The target is the flagellar protein FlhE from Gammaproteobacteria, or possibly one domain of it: MLTNKSTNYALTIPVLGPVPAGSVITSVNYSWNLSTLPSGLTVSLCHDTTATCVNVTSSKNGSVSNFNGLDANKKFIYVFRVSGSGSIFPVAYGMSDQVIVNYN

The starting binder is a nanobody: QVQLVESGGGSVQAGGSLRLSCAASGSIFSFDPAGWYRQAPGKQRELVAAIAKKRKPDYADFVKGRFTISRDNAKNTVYLQMNSLKPEDTAVYYCKASVRPSGWTETLELYWGQGTQVTVSS

Predicted complex (target, then binder):
């Protein structure tokens, strides 16, 4: 639930299943959703830490190559933020969020 | 590492009641807002009820006064009392909460619980 502007809401997507050591990313498919899309919303998808992110605000789902060559054995993080001050109205409720990592 | 642990699911006859609990494990500073979602086979996950400080609880229209969300702040626990259960309430129920893991931070961490099955027989 996104209730306040100028607050980062971080959702961690852990690595699922066995990924062989040394595997590197070849593409990432993502999907995020909110019950409403507040004005000033930014959605970032990050590899391992918030230092390595891609802005995915413009589309709730897609495929990105920005993480290609990075370690496939790392978690991903969605970061949601609404610019401005005060409360978010109506409250944006998180829905299903997914990351599918392709690797070799 | 914070985990949300759900309990209280099971099978009941139509018209019966269940009480779901969701407790945060681990070291946390705050547990707000929190809510319950459900997902039936082949359907999208949907909000059931949500609670936040300084706000009245929110309920989905299908609840129609049958469910009550509450919380115990001292225990970092959120509850869903489900009464007058119907077969269409059969789903996996998920807790979701925003957690402030330490003192102050501008970042709230979002967690899902593992889910608890609710089955309502006609």
């Amino acid at each position: 639930m996104l209730t306040n502007k100028s607050t980062n809401y971080a959702l961690t997507i852990p690595v699922l299943g066995p990924v062989p050591a040394g595997s590197v990313i070849t593409s990432v498919n993502y999907s995020w959703n909110l019950s409403t899309l507040p004005s000033g919303l930014t959605v970032s998808l990050c590899h391992d830490t918030t230092a390595t992110c891609v802005n995915v605000t413009s589309s709730k789902n897609g495929s990105v190559s920005n993480f290609n060559g990075l370690d496939a054995n790392k978690k991903f993080i969605y970061v949601f933020r609404v610019s401005g001050s005060g409360s978010i109205f109506p409250v944006a409720y998180g829905m299903s969020d997914q990351v599918i990592v392709n690797y070799n | 590492q914070v985990q949300l642990v759900e309990s209280g699911g099971g099978s009941v006859q139509a018209g019966g009641s269940l009480r779901l609990s969701c407790a945060a494990s681990g070291s946390i500073f705050s547990f707000d807002p929190a809510g319950w979602y459900r997902q039936a086979p082949g359907k999208q996950r949907e909000l059931v009820a949500a609670i936040a400080k300084k706000r009245k609880p929110d309920y989905a229209d299908f609840v129609k006064g049958r469910f009550t969300i509450s919380r115990d702040n001292a225990k970092n626990t959120v509850y869903l009392q489900m009464n007058s259960l119907k077969p269409e309430d059969t789903a996996v129920y998920y807790c979701k909460a925003s957690v402030r893991p330490s003192g102050w931070t501008e970042t709230l961490e979002l967690y899902w619980g593992q889910g608890t099955q609710v089955t309502v027989s006609s």

The site on FlhE comprises strand residues Asn8 to Thr12 and Ile77, together with loop residues Met1, Thr3, Thr7, Thr50, Ser87 to Val91 and Tyr93. Both chains are numbered sequentially, so nanobody positions follow no antibody numbering scheme. All structures and outcomes here come from prediction, and none from experiment. Each variant is built on and compared with the parent sequence, the best design up to that point. The starting nanobody has no reliable modelled position on FlhE, so its residues have no assignable contacts.

The first variant has serine in place of Leu108, in the binder's CDR3 loop. It scores below the parent sequence. The smaller, polar side chain leaves the binding mode unresolved.

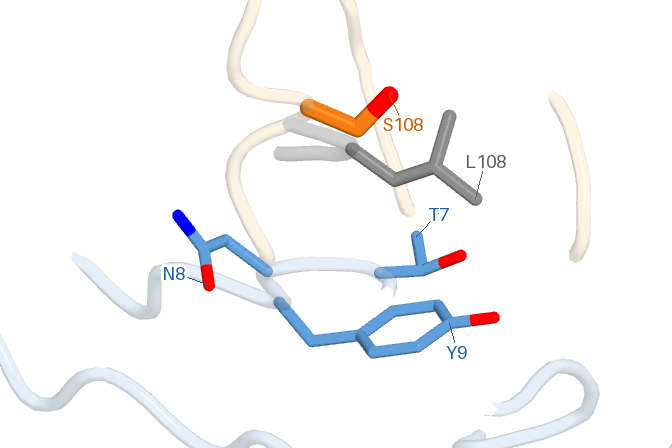
Serine in place of Leu108 near target Thr7, Asn8 and Tyr9, with the old side chain gray, the new one orange and the target blue. Here and below, any dashes link polar atoms that lie close in one sampled model; only those that persist from model to model count as bonds in the text.

In CDR2, threonine in place of Ile51 keeps a branched shape while adding a hydroxyl. The calculation rates the two about equally. The placement stays uncertain, and the isoleucine is retained.

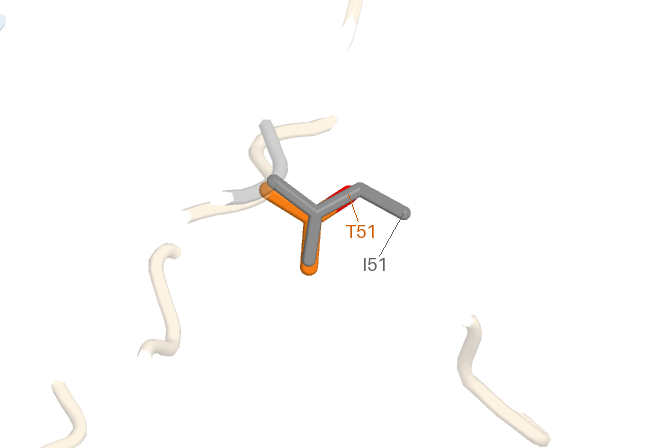
Threonine in place of Ile51, with no target residue near enough to draw.

Tryptophan in place of Leu108 puts a large aromatic ring in CDR3. This variant is disfavored by the calculation. As with serine, no dependable complex emerges to show why.

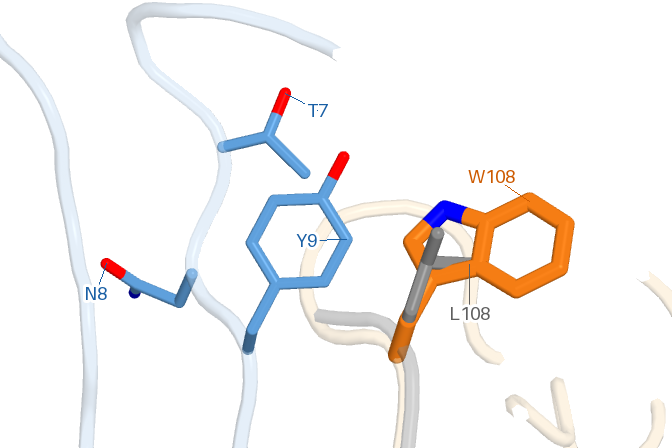
Tryptophan in place of Leu108, beside target Thr7, Asn8 and Tyr9.

Two residues along, tryptophan in place of Leu110 makes the same exchange. The result is expected to be a weaker binder, and the added nonpolar surface does not settle its position.

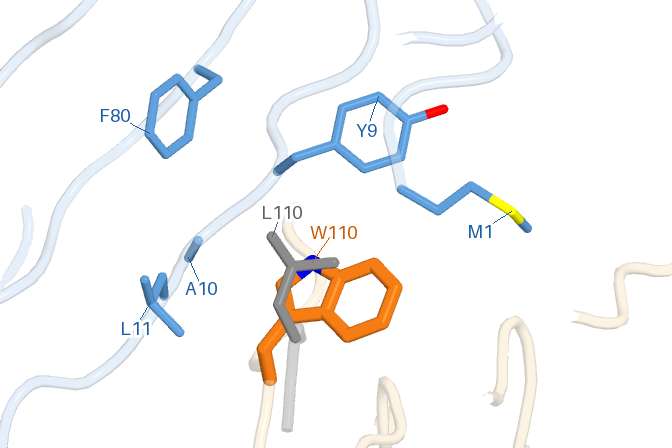
Tryptophan in place of Leu110, with target Met1, Tyr9, Ala10, Leu11 and Phe80.

Aspartate in place of Arg55 shortens a CDR2 side chain and reverses its charge. It scores below the parent sequence, with no trustworthy contacts to account for the drop.

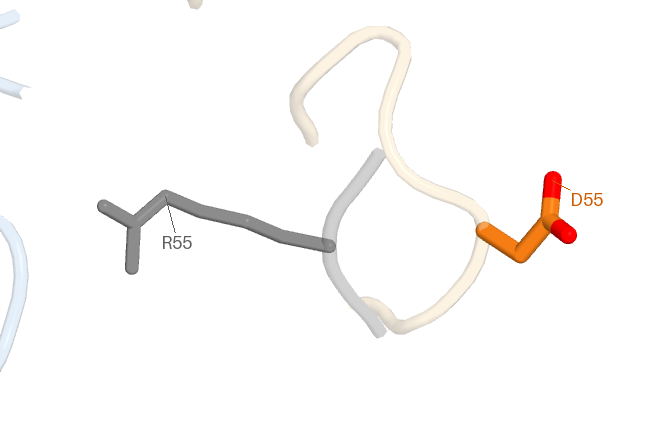
Aspartate in place of Arg55, with the old binder overlaid on the new pose and no target residue in range.

Valine in place of Glu109 trades a negative charge in CDR3 for a small hydrophobic group. The calculation disfavors it, and the interface remains undefined.

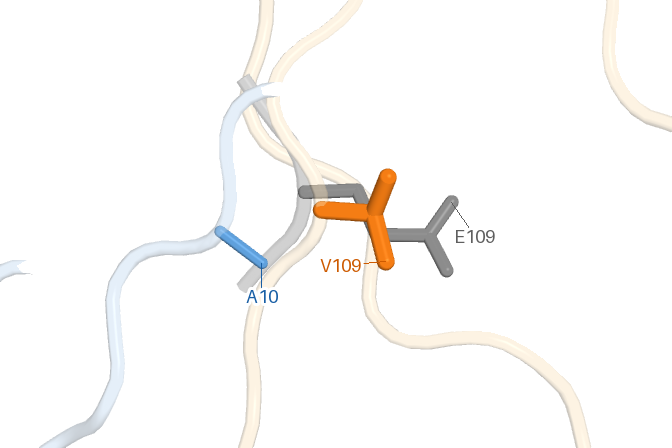
Valine in place of Glu109, near target Ala10.

Aspartate in place of Glu109 keeps the charge on a shorter side chain. It also scores below the parent sequence, again without a reliable placement. Since one substitution removes the charge and the other preserves it, charge alone seems not to explain this position.

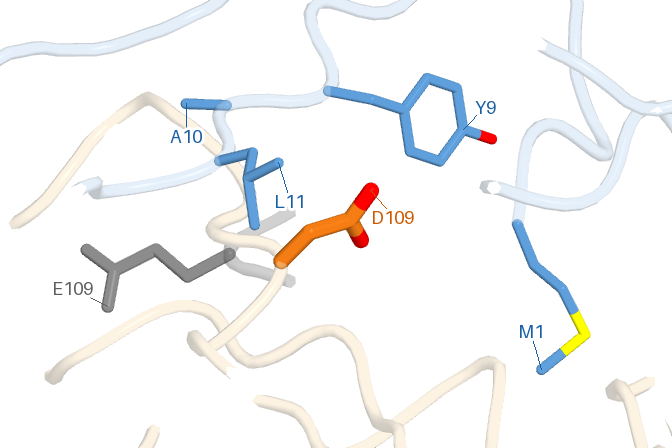
Aspartate in place of Glu109, with target Met1, Tyr9, Ala10 and Leu11.

The next variant combines threonine in place of Arg55, tyrosine in place of Glu106 and methionine in place of Leu110. It is expected to be a weaker binder. Its orientation is unresolved, and the effects of the three substitutions cannot be separated.

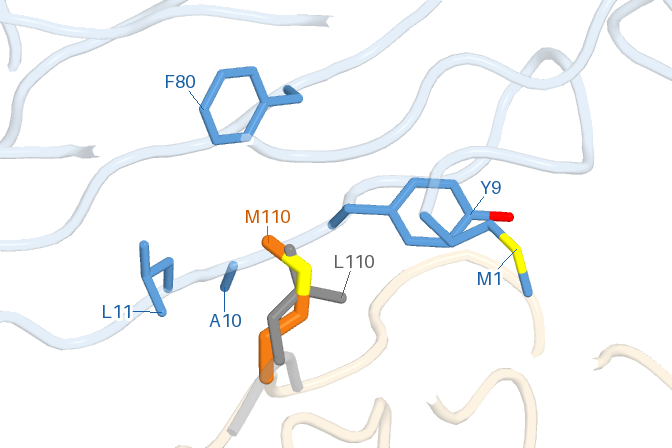
Methionine in place of Leu110, with target Met1, Tyr9, Ala10, Leu11 and Phe80.

Arginine in place of Thr107 brings a long, positive side chain into CDR3. This is disfavored by the calculation, for reasons the uncertain structure cannot reveal. The parent sequence is still the starting nanobody.

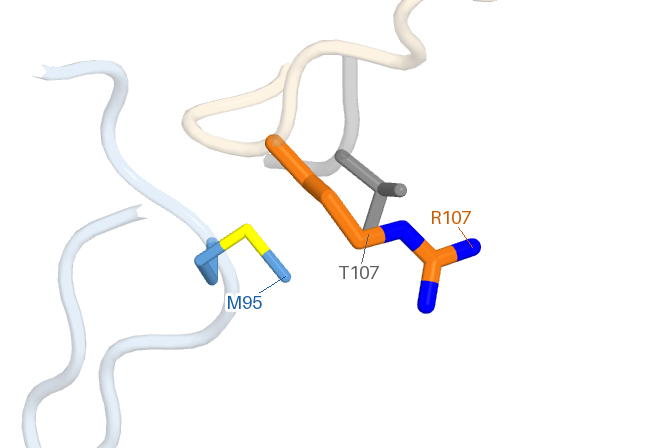
Arginine in place of Thr107 near target Met95, with the old binder overlaid on the new pose.

Proline in place of Glu106 removes a charge from CDR3 and restricts its backbone. The substitution is predicted to stabilize the complex, and this variant becomes the parent sequence. A defined binding mode now appears. Pro106 forms a main-chain hydrogen bond with target Asn8, necessarily through its carbonyl, since proline has no amide hydrogen. Binder Leu108 and Leu110 continue the backbone pairing along target Asn8 and Ala10, much as neighboring strands do in a β-sheet. The proline ring probably helps hold CDR3 in a shape suited to this pairing.

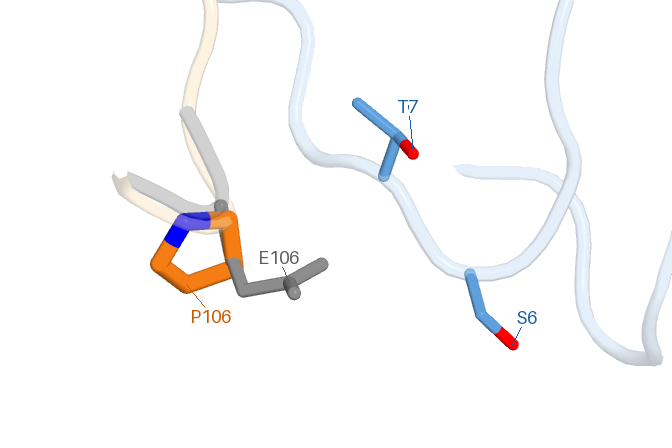
Proline in place of Glu106, near target Ser6 and Thr7.

The following variant has valine in place of Arg55, phenylalanine in place of Ser98 and methionine in place of Leu108. In the parent sequence, Arg55 hydrogen-bonds to target Ser87 and the Thr3 backbone and rests against Val91. Ser98, in CDR3, grazes target Met1 and Tyr9, while Leu108 lies against Thr7 and Tyr9 in addition to its backbone pairing. The variant scores far below the parent sequence, and the defined binding mode disappears. Valine cannot supply arginine's side-chain hydrogen bonds, which is a plausible cause, but any of the three substitutions could contribute.

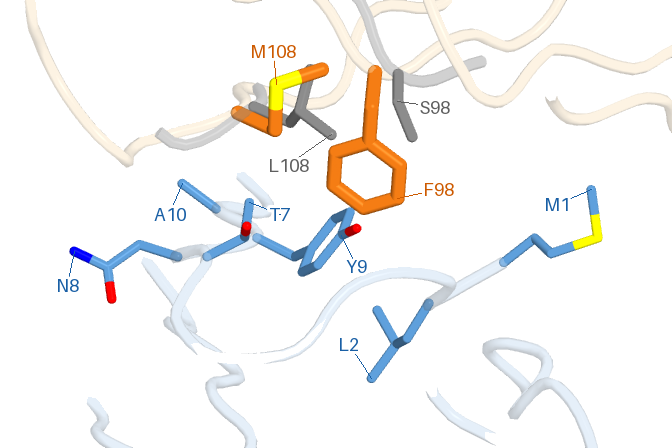
Methionine in place of Leu108 and phenylalanine in place of Ser98, with target Met1, Leu2 and Thr7 to Ala10.

Another combination has valine in place of Ala34, lysine in place of Ser98 and serine in place of Pro106. Ala34, in CDR1, only brushes target Met1, Ser98 lightly meets Met1 and Tyr9, and Pro106 pairs with Asn8. This set is predicted to destabilize the complex greatly, and no reliable placement survives. A looser CDR3 may be responsible, though crowding near Met1 is also possible.

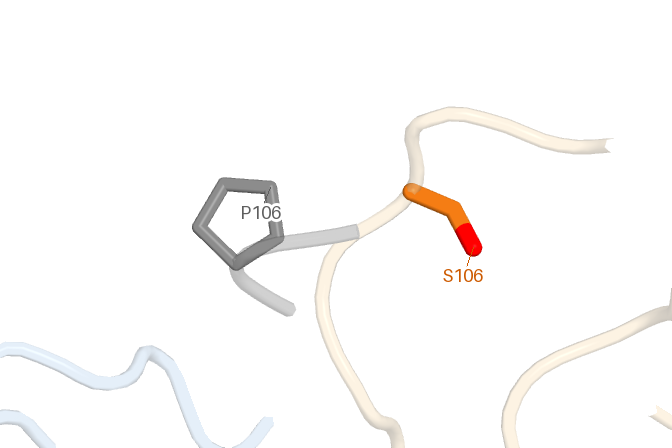
Serine in place of Pro106, with the variant overlaid on the earlier pose and no target residue in range.

Valine in place of Pro106, with nothing else changed, alters only the residue whose backbone bonds to target Asn8. The variant is strongly disfavored by the calculation and loses its defined position. Valine has the same carbonyl and is similarly small and nonpolar, so what proline offers is most likely its conformational constraint.

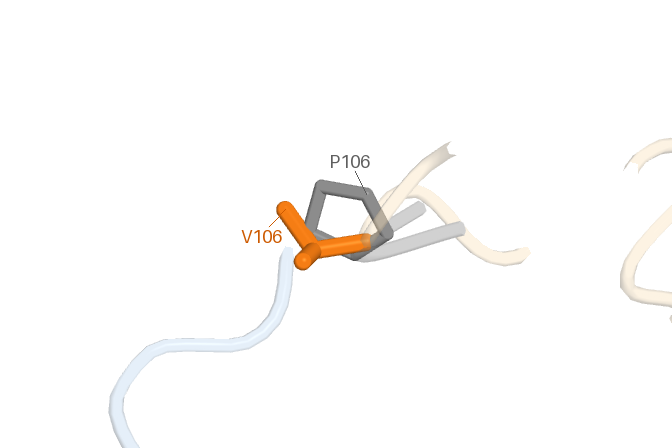
Valine in place of Pro106, with no target residue close enough to show.

Glutamate in place of Leu110 puts a charge on a residue that lies against target Tyr9, Ala10 and Leu11 and pairs with the Ala10 backbone. The variant scores above the parent sequence and replaces it. Glu110 keeps those contacts and adds a hydrogen bond to the backbone of target Met1. Elsewhere, binder Arg55 gains a hydrogen bond to the Ile88 backbone, and binder Thr107 gains one to Asn8. Glutamate's methylene groups apparently stand in for leucine while its carboxylate reaches a polar partner, something the tryptophan and methionine tried earlier could not do in the same way.

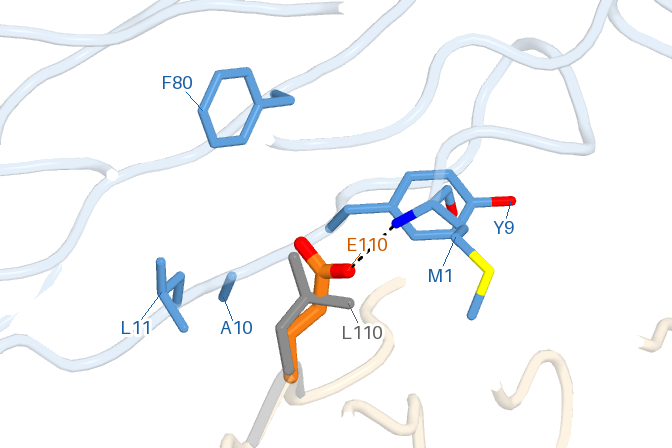
Glutamate in place of Leu110, with target Met1, Tyr9, Ala10, Leu11 and Phe80.

The next variant carries asparagine in place of Asp32, phenylalanine in place of Ser98 and tryptophan in place of Glu109. Asp32, in CDR1, has no lasting contact with FlhE, Ser98 skims target Met1 and Tyr9, and Glu109 only just reaches Ala10. This design is expected to be a stronger binder, and all three substitutions are carried forward. Asn32 still makes no steady contact, but Phe98 settles against target Tyr9, and Trp109 covers Ala10, Thr50 and Ile77. In exchange, Glu110 loses its Met1 hydrogen bond and its Tyr9 contact, and binder Tyr37 loses a hydrogen bond to the backbone of target Gly94. Burial of nonpolar surface by the rings probably outweighs these losses, although no single substitution can be credited. Phe98 also appeared in a strongly disfavored combination, a reminder that a group's outcome is not a verdict on each member.

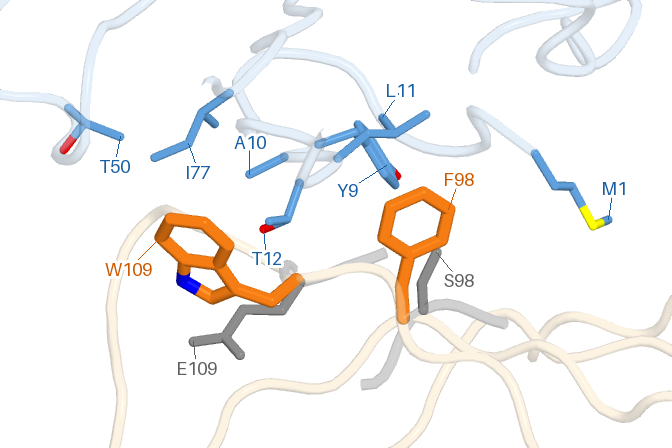
Tryptophan in place of Glu109 and phenylalanine in place of Ser98, with target Met1, Tyr9 to Thr12, Thr50 and Ile77.

Phenylalanine in place of Ala52 enlarges a CDR2 residue that sits against target Thr3. It is predicted to stabilize the complex and is kept. The ring maintains the Thr3 contact and extends to Val91, while target Met1 now lies against binder Phe98 and no longer against Ala50. Phenylalanine likely fills space between the two target loop segments that a methyl group could not span.

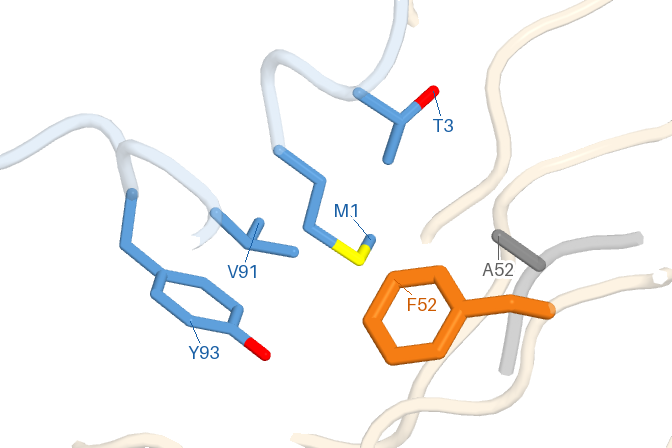
Phenylalanine in place of Ala52, with target Met1, Thr3, Val91 and Tyr93.

This variant is the best of the series, scoring far above the starting nanobody with a confidently predicted interface. It carries Asn32, Phe52, Phe98, Pro106, Trp109 and Glu110: QVQLVESGGGSVQAGGSLRLSCAASGSIFSFNPAGWYRQAPGKQRELVAAIFKKRKPDYADFVKGRFTISRDNAKNTVYLQMNSLKPEDTAVYYCKAFVRPSGWTPTLWEYWGQGTQVTVSS

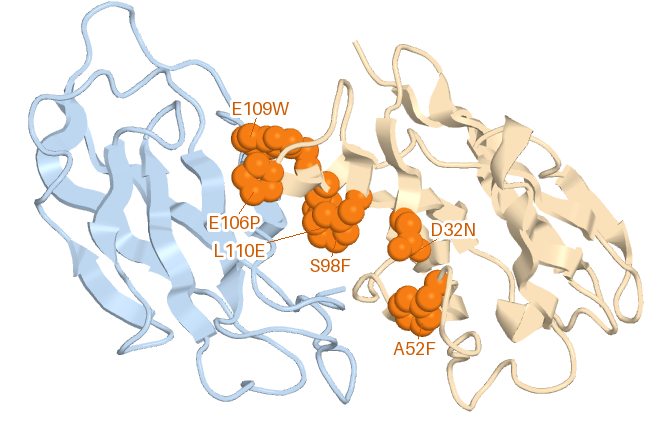
The final complex, with FlhE pale blue, the nanobody pale orange and the side chains changed from the start as orange spheres.

Against this target, the predictions favor a CDR3 that pairs its backbone with Asn8 and Ala10, apparently shaped by proline at binder position 106. Along that stretch, Thr107 hydrogen-bonds to target Asn8, Leu108 lies against Thr7 and Tyr9, and glutamate at 110, preferred to leucine, meets Leu11. Aromatic side chains suit the surrounding surface: Phe52 on target Thr3 and Val91 and, supported only as part of a combination, Phe98 on Met1 and Tyr9 and Trp109 on Ala10, Thr50 and Ile77.

The target's loops also appear to suit a long hydrogen-bond donor at binder position 55, where arginine reaches the backbones of Thr3 and Ile88 and rests on Phe89 and Val91. Binder Pro33 lies against target Met1 and Thr3, while Leu47, Ala50 and a hydrogen-bonding Asp58 surround target Tyr93, though these positions were never varied. The calculations argue most clearly against giving up Pro106. Every variant that replaces Arg55, Thr107 or Leu108 is also disfavored, as are valine or aspartate at 109 and tryptophan at 110, but that evidence is weaker because it comes from combined substitutions or from designs without a settled binding mode.